The starting design is an 88-residue minibinder that lays its first β-strand along a strand of its target, the energy transducer TonB from Bacteroidaceae, and rests its first helix against the target's sheet.

Target sequence: MPEFPGGMPGLMEFIRQNIRYPQAARQSRLEGRIIVQVVIDKDGSVIQPRIFRSVNPVLSADAALCEEALRIVSIMPKWKPGNQHGVNLKVRFTFPIRFESPTSQIT

Starting binder: DNPGKVIYAFFVPLDEDENGNYYATDKEFDEAIDDIKQADREAKEKGENPVFPIAFAAESARLLFYNYLKSKGYEVKILGKDLIELIL

Predicted structure:
């Protein structure tokens, strides 16, 4: 399995520290998980990002969440590549980015 | 070296309560399963032979999803303390 710096907990912390709740989605109160798929290349580079599943593709605010999810992926460091029997592997990796409204700040 | 074999890894994060116990609803588990099934359909339509390792943040999270999958009749292999393989 490929590994983000600090493991899966490190991935979760990276997302939390960098995530922004887009204004268009905030105005419509659109929340949920954007499921992103990437390829972790043999050198650990994060390539070929795509939206695997979005919250509600018929809503225009959904595109704002997808754009933010792709931005977060675009600023990731290299991962530790997947390895099997001493050989680095290219792996498709799918994970959620969760968007939640701030409960305390609508003001 | 298996022609068409493609590794589709999934990270299934679970929520952690104030006592450090992991939890999820059946709906959250079902959504994760449906995503993997969708990846399986897409891969097989391309003629690929996909494999589905599933990673977790902790062993206790693995146990929760593993037990849910088994309770639903899925074939699952334990690959490590925080890693399983779903067989579709």
């Amino acid at each position: 399995m490929p590994e983000f710096p600090g493991g899966m907990p490190g991935l979760m912390e990276f997302i939390r520290q960098n995530i922004r709740y887009p204004q268009a989605a905030r105005q419509s109160r659109l929340e949920g998980r954007i499921i992103v798929q990437v390829v972790i290349d043999k050198d650990g580079s994060v390539i070929q990002p795509r939206i695997f599943r979005s919250v509600n593709p018929v809503l225009s605010a959904d595109a704002a969440l997808c754009e933010e999810a792709l931005r977060i992926v675009s600023i990731m460091p290299k991962w530790k590549p997947g390895n099997q029997h001493g050989v680095n592997l290219k792996v498709r990796f799918t994970f959620p980015i969760r968007f939640e409204s701030p409960t305390s700040q609508i003001t | 070296d298996n022609p068409g074999k493609v590794i589709y890894a999934f990270f299934v994060p679970l929520d952690e309560d104030e006592n450090g116990n992991y939890y999820a609803t059946d709906k959250e588990f079902d959504e994760a399963i449906d995503d993997i099934k969708q990846a399986d359909r897409e891969a097989k339509e391309k003629g690929e032979n996909p494999v589905f390792p599933i990673a977790f943040a902790a062993e206790s999270a693995r146990l929760l999803f593993y037990n849910y999958l088994k309770s639903k009749g899925y074939e699952v292999k334990i690959l490590g303390k925080d890693l399983i393989e779903l067989i579709l």

Binder residues I7, A9 and F11 form backbone hydrogen bonds with target R92 and T94, and the ring of F11 sits among target M8, L11, M12, F93 and F95. The binder's helix covers target F52, while its E28, D35 and E42 form salt bridges with target R33, R53 and R50, respectively.

All structures and outcomes here are computed rather than measured, with each effect drawn from a comparison of scores for predicted interfaces. Every variant is judged against the parent sequence, the best design up to that point.

The first variant, E42→Q in the binder's first helix, scores about level with the parent sequence and is not kept. The salt bridge to target R50 gives way to a glancing contact with R50 and F52, which suggests that this charge pair contributes little.

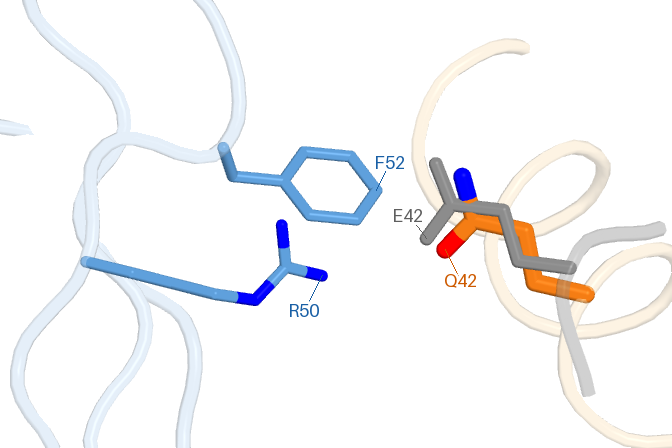
The E42→Q swap beside target R50 and F52, with the old side chain in gray, the new in orange and target residues in blue. The close-ups each come from a single predicted structure, whose polar contacts are dashed; the discussion ignores those that don't recur across predictions.

F10→L, in the pairing strand, underperforms in silico. Both side chains lie against target T94, but the aromatic ring may cover it better than leucine does. Binder D15 also ends up near the like-charged target E100, another possible cost.

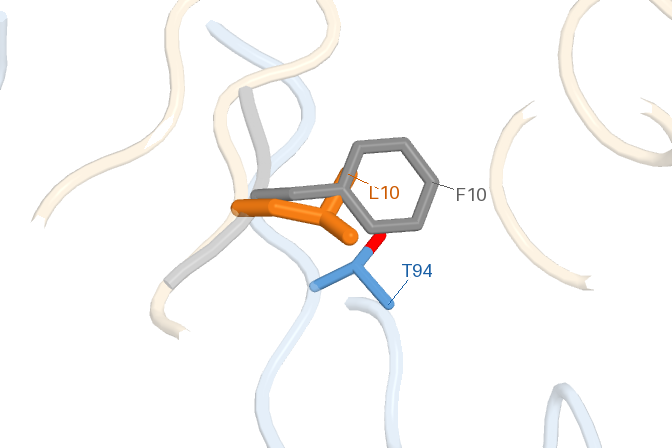
The F10→L swap with target T94.

The loop swap A57→H is computed to be neutral. Alanine only grazes target M8, P9 and M12, whereas histidine settles against M12. The fuller contact brings no evident gain, and alanine stays.

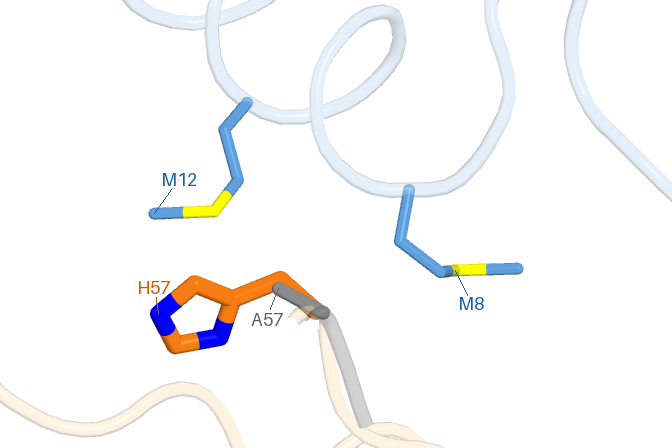
The A57→H swap with target M8 and M12.

With K46→R in the first helix, the score is essentially unchanged. Either residue places a positive charge near target R92, so any repulsion presumably persists.

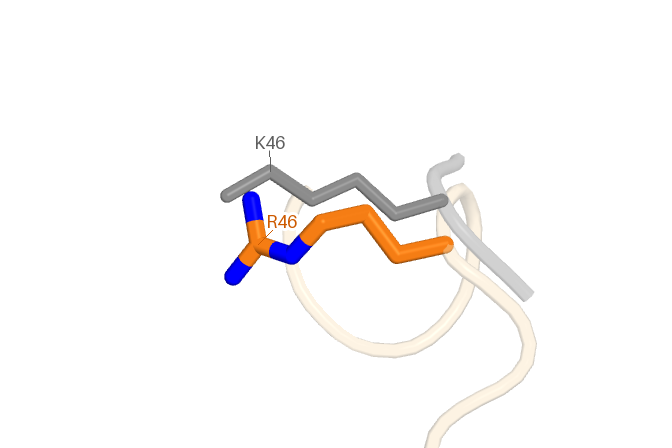
The K46→R swap, with no target residue close enough to be drawn.

A variant combining I7→A and A57→W is disfavored by the calculation. Binder position 7 keeps its backbone hydrogen bond with target R92 but loses its side-chain contact with V91, while the tryptophan in the loop lies against target M8 and M12. Uncovering V91 is a plausible penalty, although the bulky indole could also be responsible, since neither swap is tested alone.

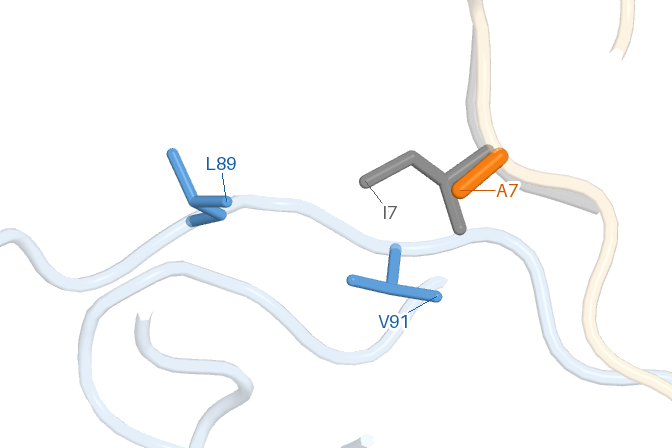
The I7→A swap with target L89 and V91.

A9→R, in the pairing strand, performs on a par with the parent sequence and is not adopted. Arginine preserves the backbone pairing and the contacts with target M1 and F93, and adds a hydrogen bond to the backbone of target P2. Binder I7 meanwhile takes over from binder L83 in touching M1. The site appears to accommodate a long, flexible side chain without rewarding it.

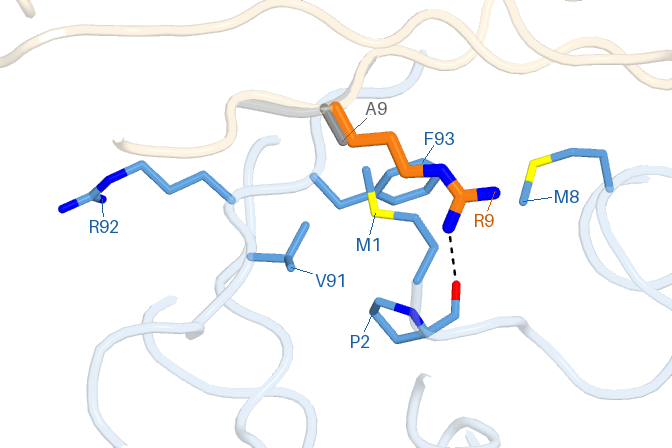
The A9→R swap among target M1, P2, M8, V91, R92 and F93.

The calculation is indifferent to D30→E. This position in the first helix has no lasting contact with the target, and lengthening the acid by a methylene group creates none.

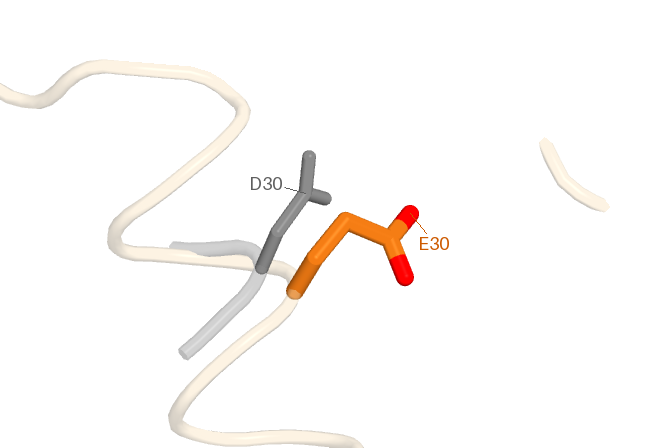
The D30→E swap, with no target residue near enough to show.

Farther along that helix, Q38→I leaves the score about where it was. Glutamine and isoleucine both lean on target F52, so a more hydrophobic partner for the ring seems to offer no advantage here.

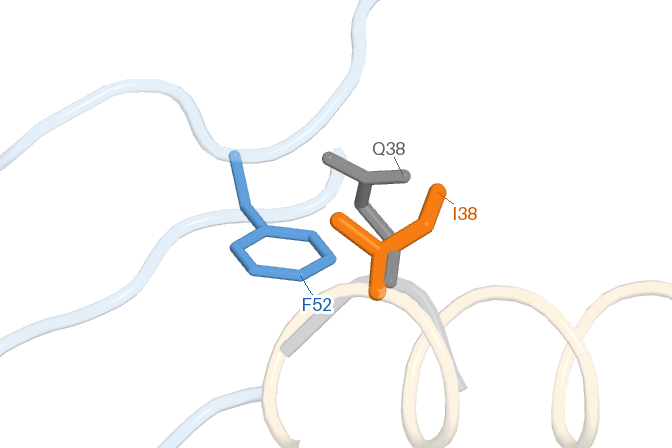
The Q38→I swap with target F52.

Made together in the pairing strand, F10→Y and F11→N are computed to be unfavorable. Tyrosine meets target T94 as phenylalanine did. Asparagine retains the backbone hydrogen bond to T94 and touches target M8, F93, F95 and P96, but no longer reaches L11 or M12 on the target's helix. A small polar amide in a hydrophobic pocket is the likelier liability, though the two swaps cannot be separated.

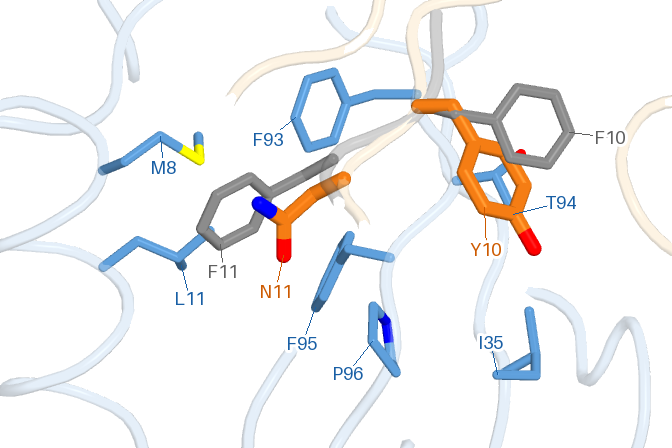
The F10→Y and F11→N swaps with target M8, L11, I35, F93, T94, F95 and P96.

The charge reversal K27→E, in the first helix, is neither favored nor disfavored. Neither side chain engages the target consistently, and the starting design remains the parent sequence.

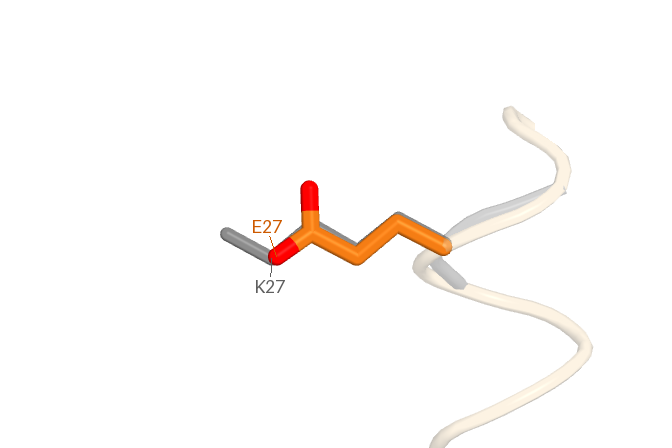
The K27→E swap, with no target residue within drawing range.

The variant carrying D1→S and E45→A outperforms the parent sequence in silico, and both swaps are carried forward. Neither position, at the binder's N-terminus or in its first helix, holds a stable contact with the target before or after, so the contacts do not explain the gain. Both swaps remove a negative charge, but neither can be credited individually.

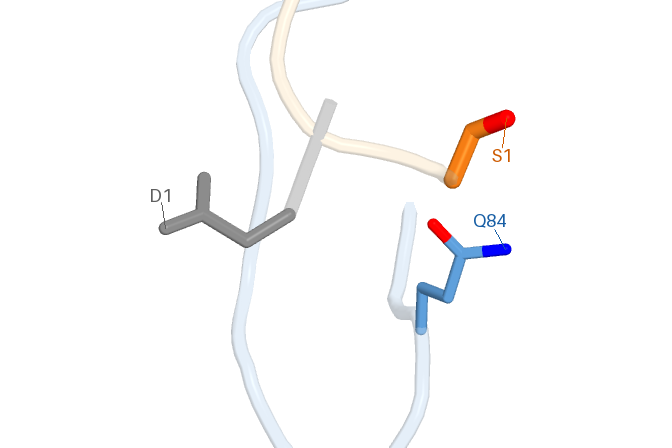
The D1→S swap with target Q84, the old binder superimposed on the new pose.

L63→K, in the second helix, roughly ties with the new parent sequence and is set aside. Exchanging a hydrophobic side chain for a charged one probably matters little to the interface because neither stays in contact with the target.

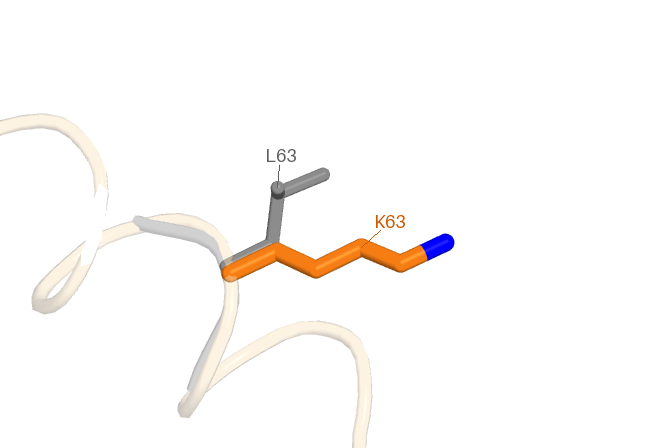
The L63→K swap, with no target residue close enough to appear.

A55→L, in the binder's fifth strand, is superior by the score and joins the parent sequence. Alanine rests against target M8, whereas leucine also reaches M1 and F93, and binder A9 gives up its contact with M1. The larger aliphatic group seems to fill a hydrophobic space bounded by pliable methionines and an aromatic ring, next to the pocket that holds binder F11.

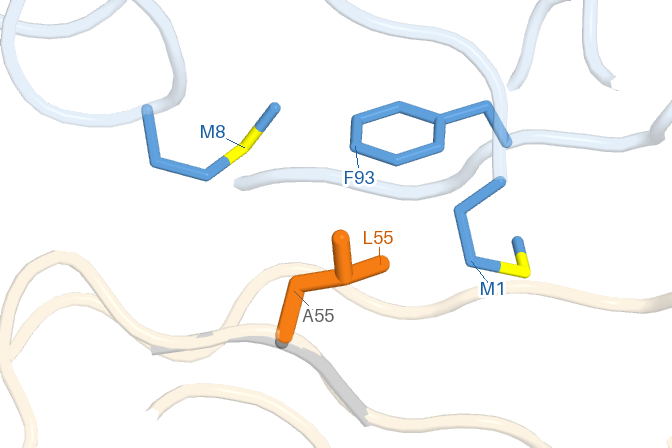
The A55→L swap with target M1, M8 and F93.

On this background, A9→N is inferior by the score. Asparagine keeps the backbone pairing and the contact with target F93, and adds M1 and V91. Elsewhere, binder D35 settles against target R53 and binder E28 ceases to lie against target R33. The added contacts may come at the price of burying an amide among nonpolar groups. Arginine, tolerated here earlier, is long enough to reach a hydrogen-bond partner, though it was tested before leucine occupied binder position 55.

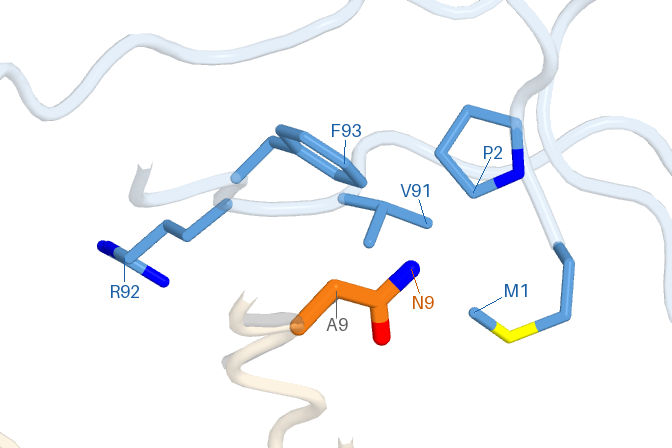
The A9→N swap with target M1, P2, V91, R92 and F93.

The pairing-strand swaps V6→W and I7→Y together underperform in silico. Where valine only brushes target R92, tryptophan lies against V39 and K90. Tyrosine preserves the links to target V91 and R92, touches L89 and forms a hydrogen bond with Q84. These richer contacts do not account for the decline, although adjacent bulky rings may fit poorly at this end of the strand.

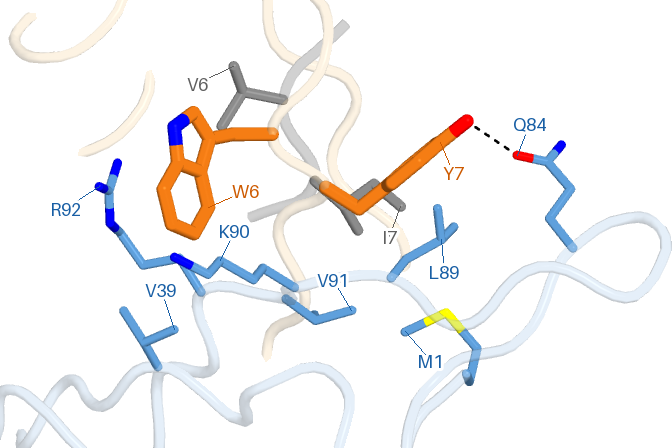
The V6→W and I7→Y swaps with target M1, V39, Q84, L89, K90, V91 and R92.

A57→Q is favored by the calculation and is retained. In place of alanine's fleeting touches on target M8, P9 and M12, glutamine rests on M12, perhaps using its methylene groups while leaving the amide in solvent. Histidine reached M12 without benefit in an earlier parent sequence, so the side chain's shape or the intervening swaps may matter. Binder D35 and E28 change contacts just as they did with A9→N, so those shifts are unlikely to decide either outcome alone.

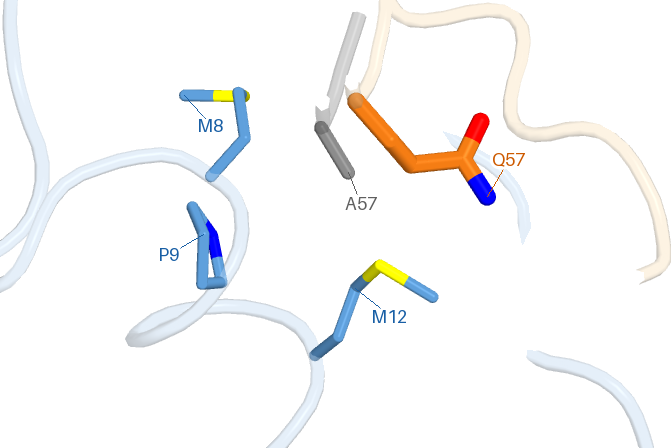
The A57→Q swap with target M8, P9 and M12.

The best design overall carries D1→S, E45→A, A55→L and A57→Q. It is far superior to the starting design by the score, and its interface is predicted with confidence.

Final binder: SNPGKVIYAFFVPLDEDENGNYYATDKEFDEAIDDIKQADREAKAKGENPVFPILFQAESARLLFYNYLKSKGYEVKILGKDLIELIL

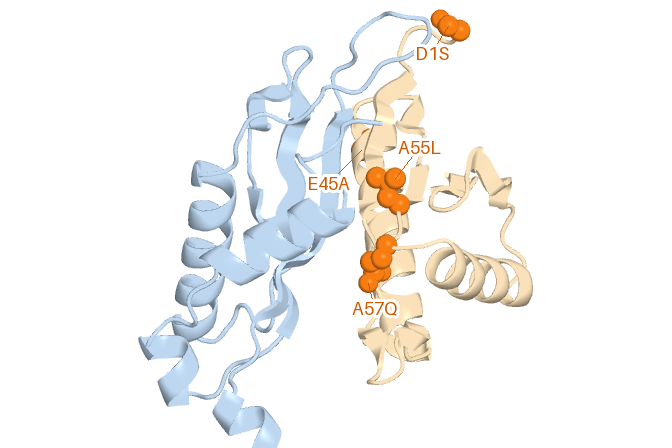
The whole final complex, with the target in pale blue, the binder in pale orange and side chains that differ from the start as orange spheres.

Against this target, the predictions favor a binder strand whose positions 7, 9 and 11 pair with the backbone of target R92 and T94. Its preferred side chains are nonpolar: isoleucine at 7 against target V91, alanine at 9 beside F93, phenylalanine at 10 over T94, and phenylalanine at 11 between the target's helix and sheet. The evidence for positions 7 and 11 comes only from double swaps. Beside that strand, the calculation favors leucine at binder position 55, against target M1 and F93, and glutamine at 57, against target M12.

The binder's first helix covers target F52 and offers acids to R50 and R53, but appears permissive at positions 38, 42 and 46. The predictions argue against leucine at binder position 10 and asparagine at 9, and against the combinations of alanine at 7 with tryptophan at 57, tyrosine at 10 with asparagine at 11, and large aromatics at 6 and 7. Additional contact is not enough in itself, and seems to help when the side chain's size and polarity suit the surface it meets.